Editing a minibinder against a MobA-like NTP transferase

The target is a MobA-like NTP transferase domain-containing protein from Pseudorhodoferax sp. Leaf274, modelled with this sequence: MPVVVVLAAGRGTRFNADRTKLLALLRGKPVVAHAIDCARRSHLPLKIVLANDAPRTLIDAVSILVEARDIVWNANSALGVTHSIACGLAAAPDAANWIVLPGDMPNVQPDDVRAVLRALDEPDVLAARPTHAGEPGYPVGLSRRLGIDWSGSVASAGPLLLKALAHARRIADCSPGVVQDVDTVADLNGLAR

The starting design is a 63-residue minibinder: MSKEELIKSTLEKLKVFLSAENWILDIAKTDPGYAKKRGEKFKKIFKDFIEEMKKEIKEAEKK

The predicted pose of the binder on its target:
Amino acid sequence: MPVVVVLAAGRGTRFNADRTKLLALLRGKPVVAHAIDCARRSHLPLKIVLANDAPRTLIDAVSILVEARDIVWNANSALGVTHSIACGLAAAPDAANWIVLPGDMPNVQPDDVRAVLRALDEPDVLAARPTHAGEPGYPVGLSRRLGIDWSGSVASAGPLLLKALAHARRIADCSPGVVQDVDTVADLNGLAR
Amino acid sequence: MSKEELIKSTLEKLKVFLSAENWILDIAKTDPGYAKKRGEKFKKIFKDFIEEMKKEIKEAEKK
Repeated sequence: MPVVVVLAAGRGTRFNADRTKLLALLRGKPVVAHAIDCARRSHLPLKIVLANDAPRTLIDAVSILVEARDIVWNANSALGVTHSIACGLAAAPDAANWIVLPGDMPNVQPDDVRAVLRALDEPDVLAARPTHAGEPGYPVGLSRRLGIDWSGSVASAGPLLLKALAHARRIADCSPGVVQDVDTVADLNGLAR
Repeated sequence: MSKEELIKSTLEKLKVFLSAENWILDIAKTDPGYAKKRGEKFKKIFKDFIEEMKKEIKEAEKK
């Protein structure tokens, strides 16, 4: 069974956009709620990674949407996105594949998730990511067949993750949402102005 | 925390909580039992928010 891992803990890399923007309202609900809803609409279980020191309102919003057992607390979120990914994947150790979805990407569609999963069904595909108009995006899919120990040292897992992403199968013609973070969506709607 | 900071923080939280109907209604379209559980969680969280807001207002009035 695939598991969606929503990243909502981070700073330091582009996966780790400012957590307070996750509460911005888009179409009547917080940006992070759209990412959570993508997993629900895909009929997939989810884990969501929060920083131990996340803003209380973000914790409350996520707690309304998901059960406590599906919230993964990352004590090391300041050390980079690799720590958040490892933490989240380690919380679903029996998953066949992980779908890593940044919480600040509200327009990713279930069809994008399905395209990533279809690519991972091929035996020689160990990682996959969508593209839109030639630009690689999210979510990234990671196979259990990578053999990476996500519960161990990030110093060991991190280089293996980067190598997997560099060789990821790219999936053409996915939705524009795969390249639209919250800042991009705000610019398109004129909200940043 | 200043009074101005308290007002801004409270308004930001209220905006999020006012959106909760949309969250729960979206869930209810496909999973009404889970939507009920989320609604119960929301009520508990909102009650705690109101009690914490009362406490913070009293502390701000002392300054």

The site centres on a target helix carrying T57, D60, A61, S63 and the hydrophobic pair I64 and L65. Beside it lie the target loop containing L25, G28, K29 and P30, and a helix bearing the charged D37 and R40.

The binder meets this surface with two helices. On the first, V16, F17, W23 and I27 pack against the target, N22 hydrogen-bonds to the backbone of target G28, and D26 forms a salt bridge with target K29. On the second, R38, K41, F42 and I45 gather around target S63 and I64.

All structures and binding changes here come from a computational model's view of each interface, not from measurement. Each design is made from, and compared with, the best so far, called the template.

1. What happens when S19->T, R38->I and F42->Y are made together? The modelled interaction gets weaker. The binder can no longer be placed reliably, so its new contacts are unknown. In the template, R38 hydrogen-bonds to the backbone of target S63 and I64, which an isoleucine side chain cannot do, but any of the three edits could be responsible.

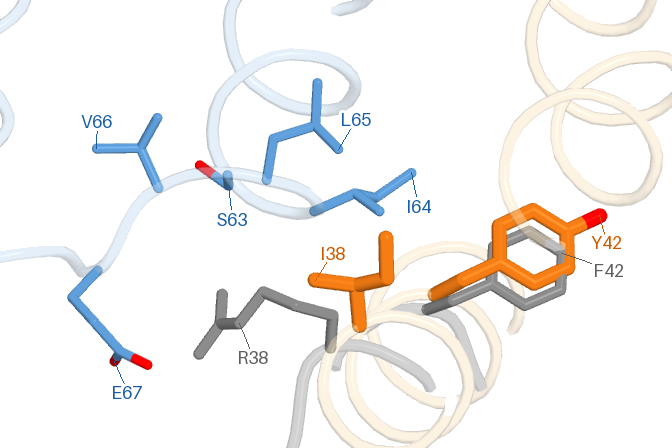
Binder edits R38->I and F42->Y near target S63 to E67, with old side chains in gray, new ones in orange and target residues in blue. Only one of the repeated predictions is pictured each time, with dashes for its possible hydrogen bonds; a bond that most other predictions lack is treated as absent in the text.

2. What does S19->G do alone? It is predicted to be highly advantageous, and this design becomes the template. Like the serine, the glycine only grazes target L25, G28, K29 and P30. The changes come nearby: binder A20 now meets target I64, and binder W23 trades target P30 and A61 for packing on A33 and a hydrogen bond to D37. Binder F17 loses target D60. Removing the side chain may let the first helix settle better against the loop.

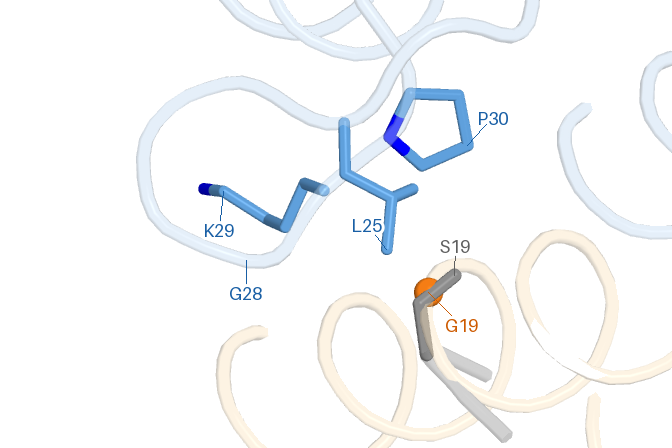
Binder edit S19->G beside target L25, G28, K29 and P30.

3. How do K15->E, A20->L and T30->D fare? The modelled interaction gets stronger, and all three join G19 in the template. Where binder A20 reached only target I64, leucine also reaches P30, A61 and L65. Binder position 15 still just brushes target L25, and position 30 loses its faint touch on target R40. Elsewhere, binder K41 gains target I64, while binder S9 loses a hydrogen bond to target D18. Filling the hydrophobic patch with leucine is the likeliest cause, though that edit is not tested alone.

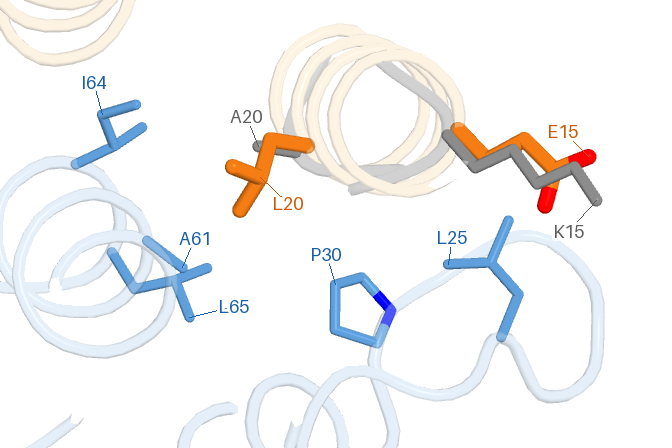
Binder edits A20->L and K15->E with target L25, P30, A61, I64 and L65.

4. What about G19->D? This edit is predicted to be severely damaging. Aspartate packs against target L25 and P30, which glycine hardly reached, but its neighbours pay for it. Binder L20 loses target P30, binder N22 loses its hydrogen bond to target G28, and binder D26 loses its salt bridge with target K29. The side chain seems to wedge the helix away from the loop.

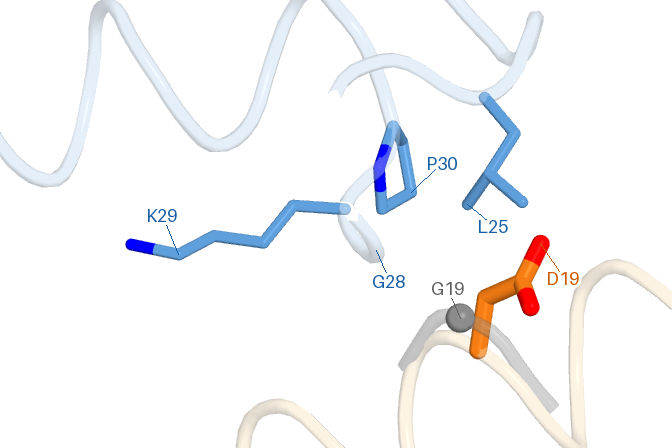
Binder edit G19->D facing target L25, G28, K29 and P30.

5. And G19->E, with its longer side chain? The modelled interaction again gets much weaker. Glutamate rests on target L25, and the bond from binder N22 to the target G28 backbone disappears. Since even serine does far worse than glycine, lack of room is a more plausible explanation than charge alone.

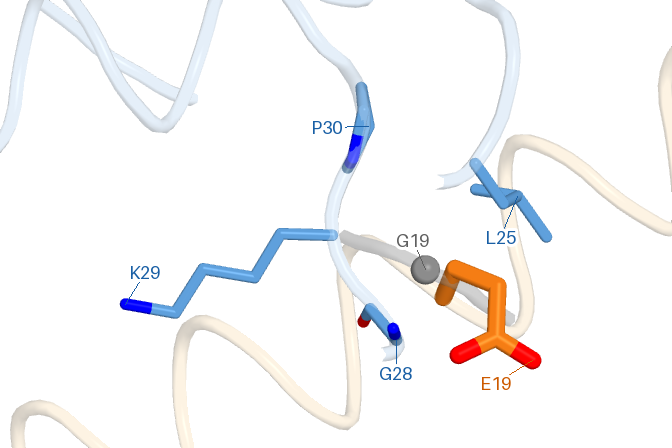
Binder edit G19->E next to target L25, G28, K29 and P30.

6. What does F42->L do on the second helix? It is predicted to be damaging. Leucine still packs against target I64, as phenylalanine did, but binder I45 loses its contact with target S63. The aromatic ring probably fills this space in a way that also supports the next turn of the helix.

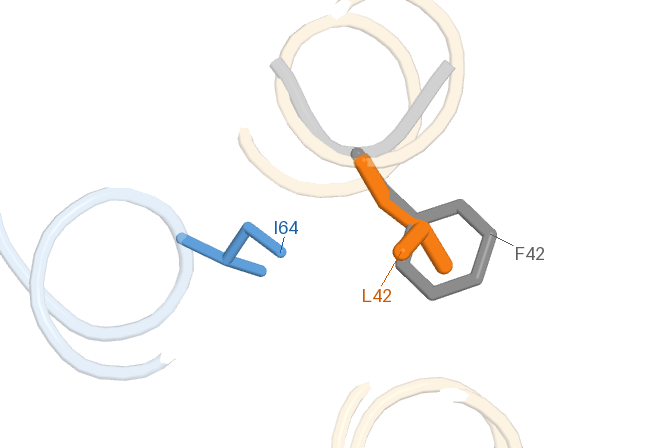
Binder edit F42->L against target I64.

7. What comes of combining E15->D, W23->N and F42->I? The modelled interaction becomes far weaker, and no dependable binding arrangement emerges. In the template, E15 only skims target L25, but W23 lies against target K29 and L65 and hydrogen-bonds to D37, while F42 covers target I64. Losing two large aromatic side chains at once probably strips away too much packing, although their shares cannot be separated.

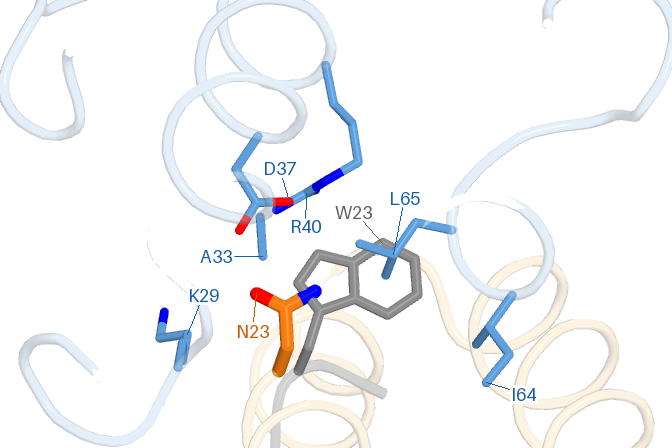
Binder edit W23->N among target K29, A33, D37, R40, I64 and L65.

8. How does F42->V compare with the template? It is predicted to be very damaging. Valine keeps a contact with target I64, and binder I45 comes off target S63. That is the same pattern as with leucine, so the contacts do not explain the larger drop. Valine's smaller size and poorer fit to helices may both contribute.

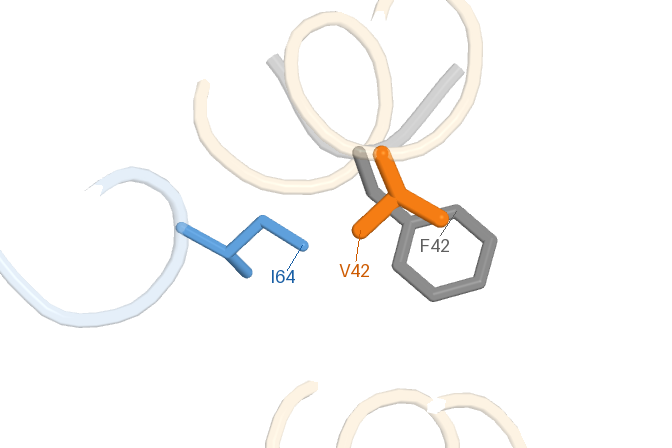
Binder edit F42->V beside target I64.

9. What is the effect of K41->A? The edit is predicted to be tolerated, with no real change, and the template keeps its lysine. Alanine largely gives up the packing on target S63 and I64, while binder Y34 picks up a contact with target R40. The lysine's contacts apparently add little.

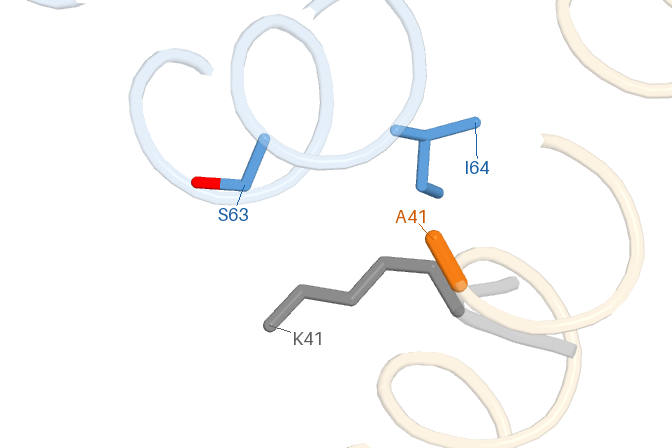
Binder edit K41->A near target S63 and I64.

10. Where do I27->R, Y34->E and R38->I lead? They weaken the modelled interaction. Binder position 27 swaps packing on target R40 for a positive charge close to that same arginine. Binder E34 loses the tyrosine's light touch on target L65 to E67. Binder I38 packs against target I64 but lacks the arginine's hydrogen bonds to the backbone of S63, I64 and V66. Charge repulsion and those lost bonds are both plausible causes, despite a new bond from binder K41 to the target S63 backbone.

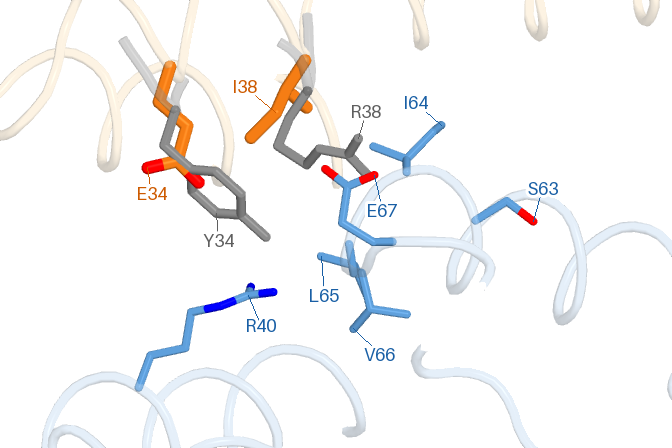
Binder edits R38->I and Y34->E with target R40 and S63 to E67.

11. What if E15->F, F42->L and I45->L come together? The combination is predicted to be damaging. Binder F15 hardly reaches target L25, just like the glutamate. Binder L42 stays on target I64, and binder L45 keeps target D60 and I64 but loses S63. Binder L20 also slips off target P30. F42->L is unfavorable alone, so the other two edits need not be at fault.

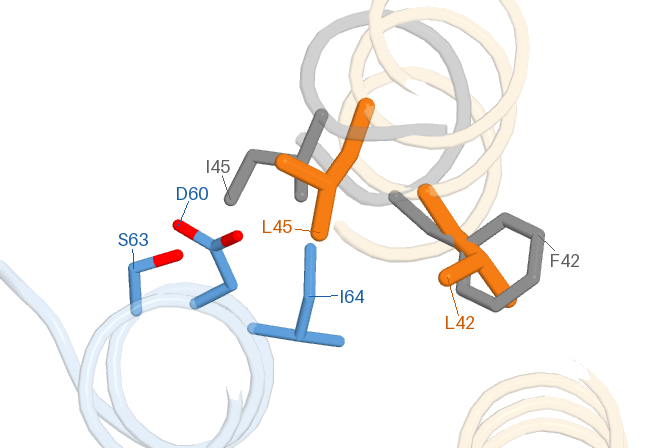
Binder edits I45->L and F42->L along target D60, S63 and I64.

12. How does the interface respond to E15->R, N22->D and I27->S? The modelled interaction gets weaker. Binder position 15 remains at the fringe of target L25. Binder D22 loses the hydrogen bond to the target G28 backbone, plausibly because aspartate lacks asparagine's amide donor, and binder S27 scarcely reaches target R40. Among other shifts, binder W23 now packs against target D37 without hydrogen-bonding to it. The loss cannot be assigned to one edit.

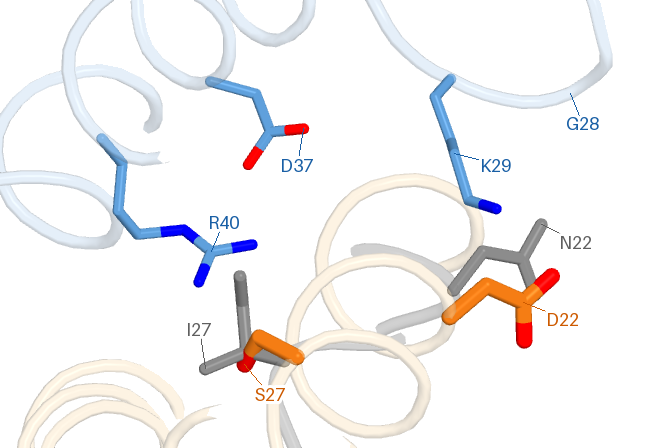
Binder edits N22->D and I27->S with target G28, K29, D37 and R40.

13. What does W23->D do by itself? It is predicted to be damaging. Aspartate still contacts target K29 and L65, and even forms a salt bridge with K29. However, the tryptophan's hydrogen bond to target D37 gives way to two negative charges close together. That repulsion and the loss of the broad ring probably outweigh the new salt bridge.

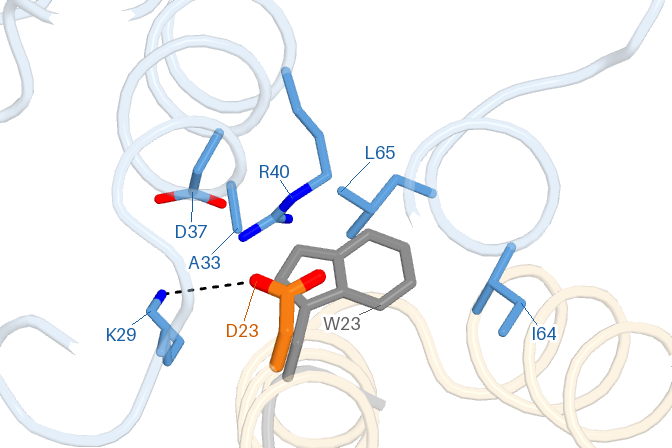
Binder edit W23->D amid target K29, A33, D37, R40, I64 and L65.

14. What about E12->D, F42->H and I45->H? Together they make the modelled interaction weaker. Binder E12 forms a salt bridge with target R19 in the template, whereas the shorter aspartate makes no lasting contact. Both histidines lie against target I64, and binder H45 keeps target D60 but loses S63. The missing salt bridge may matter, as may placing polar rings on a hydrophobic side chain.

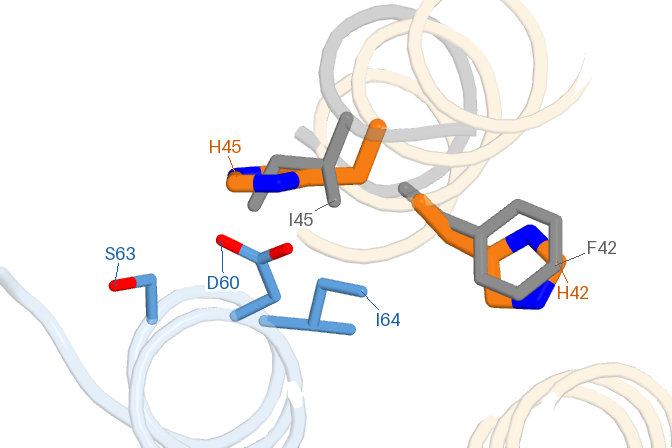
Binder edits I45->H and F42->H beside target D60, S63 and I64.

15. What happens with E15->D alone? The modelled interaction is essentially unchanged, and the template stays. Both acidic side chains only brush target L25. This suggests that the large loss in design 7 comes from its edits at binder positions 23 and 42, singly or together.

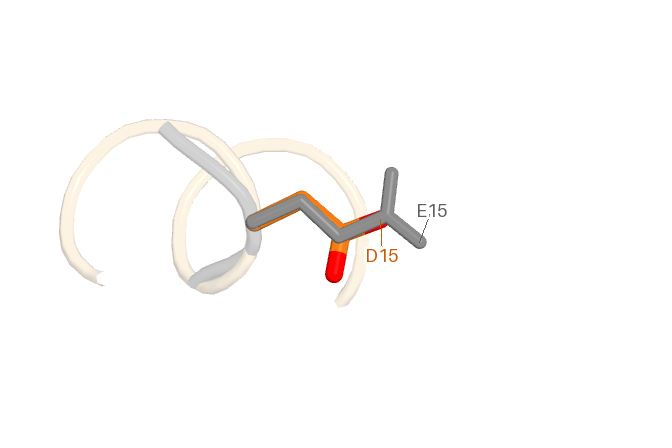
Binder edit E15->D, with no target residue near enough to be drawn.

16. How does K13->R fare? It is predicted to be tolerated but brings no clear benefit, so it is not carried forward. The lysine hardly touches target T57, while arginine packs against it, hydrogen-bonds to it and forms a salt bridge with target D60. These added contacts do not explain the flat result. The cost of ordering and desolvating a flexible, charged side chain may offset them.

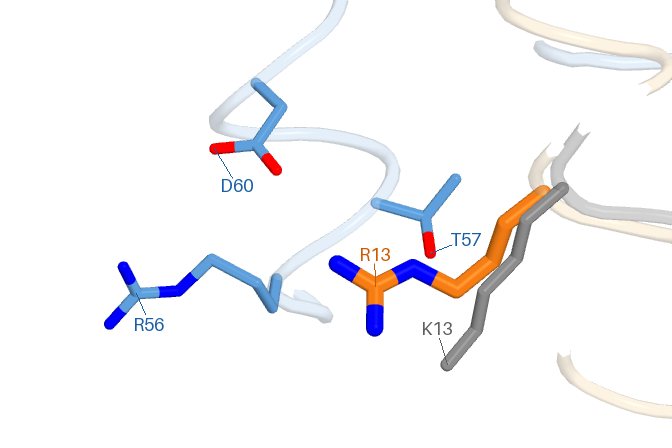
Binder edit K13->R with target R56, T57 and D60.

17. What do K13->A, E15->D and K41->Q do together? The modelled interaction stays about the same, and the template is kept. Binder positions 13 and 15 remain in glancing contact with target T57 and L25, respectively. Binder Q41 loses most of the lysine's packing on target S63 and I64, much as alanine does in design 9.

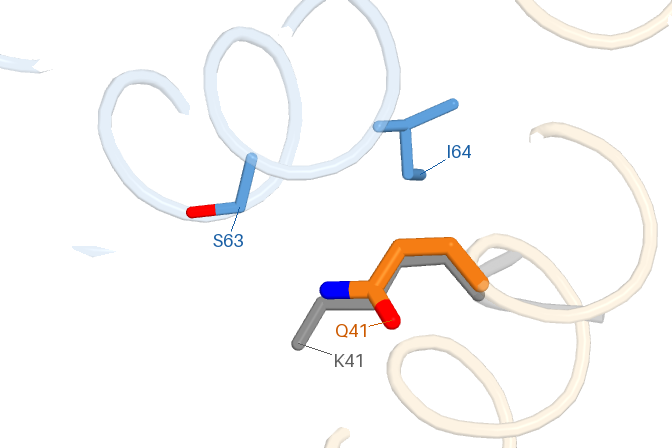
Binder edit K41->Q next to target S63 and I64.

The best design overall is design 3, which carries K15->E, S19->G, A20->L and T30->D. Its interface is confidently predicted, and its modelled interaction is much stronger than that of the starting design.

Its sequence is: MSKEELIKSTLEKLEVFLGLENWILDIAKDDPGYAKKRGEKFKKIFKDFIEEMKKEIKEAEKK

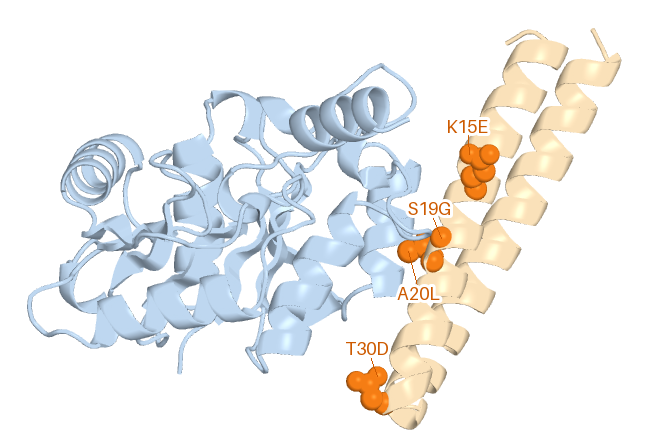
The whole final complex, with the target in pale blue, the binder in pale orange and the side chains that differ from the start as orange spheres.

So what does this target want from a binder? On the first helix, the predictions favor glycine at position 19, where the binder passes the target loop from L25 to P30. Next to it they favor leucine at 20, spanning target P30, A61, I64 and L65, though its benefit is seen only alongside other edits. Tryptophan at binder position 23 supplies both broad packing and a hydrogen bond to target D37. On the second helix, they favor phenylalanine at 42 against target I64, which binder F17 and I45 also help to cover.

Around that core, the favored design keeps binder N22 and R38 as hydrogen-bond partners for the target backbone, binder E12 and D26 paired with target R19 and K29, and binder I27 against target R40. The evidence for these is less direct, since none is edited alone. Binder positions 13, 15 and 41 look permissive.

The predictions argue against a side chain at binder position 19, a smaller aliphatic residue at 42, an acid at 23 near target D37 and, less certainly, a positive charge at 27 near target R40. Extra contacts alone are a poor guide, because a new salt bridge can leave predicted binding unchanged, while the largest predicted gain comes from taking a side chain away.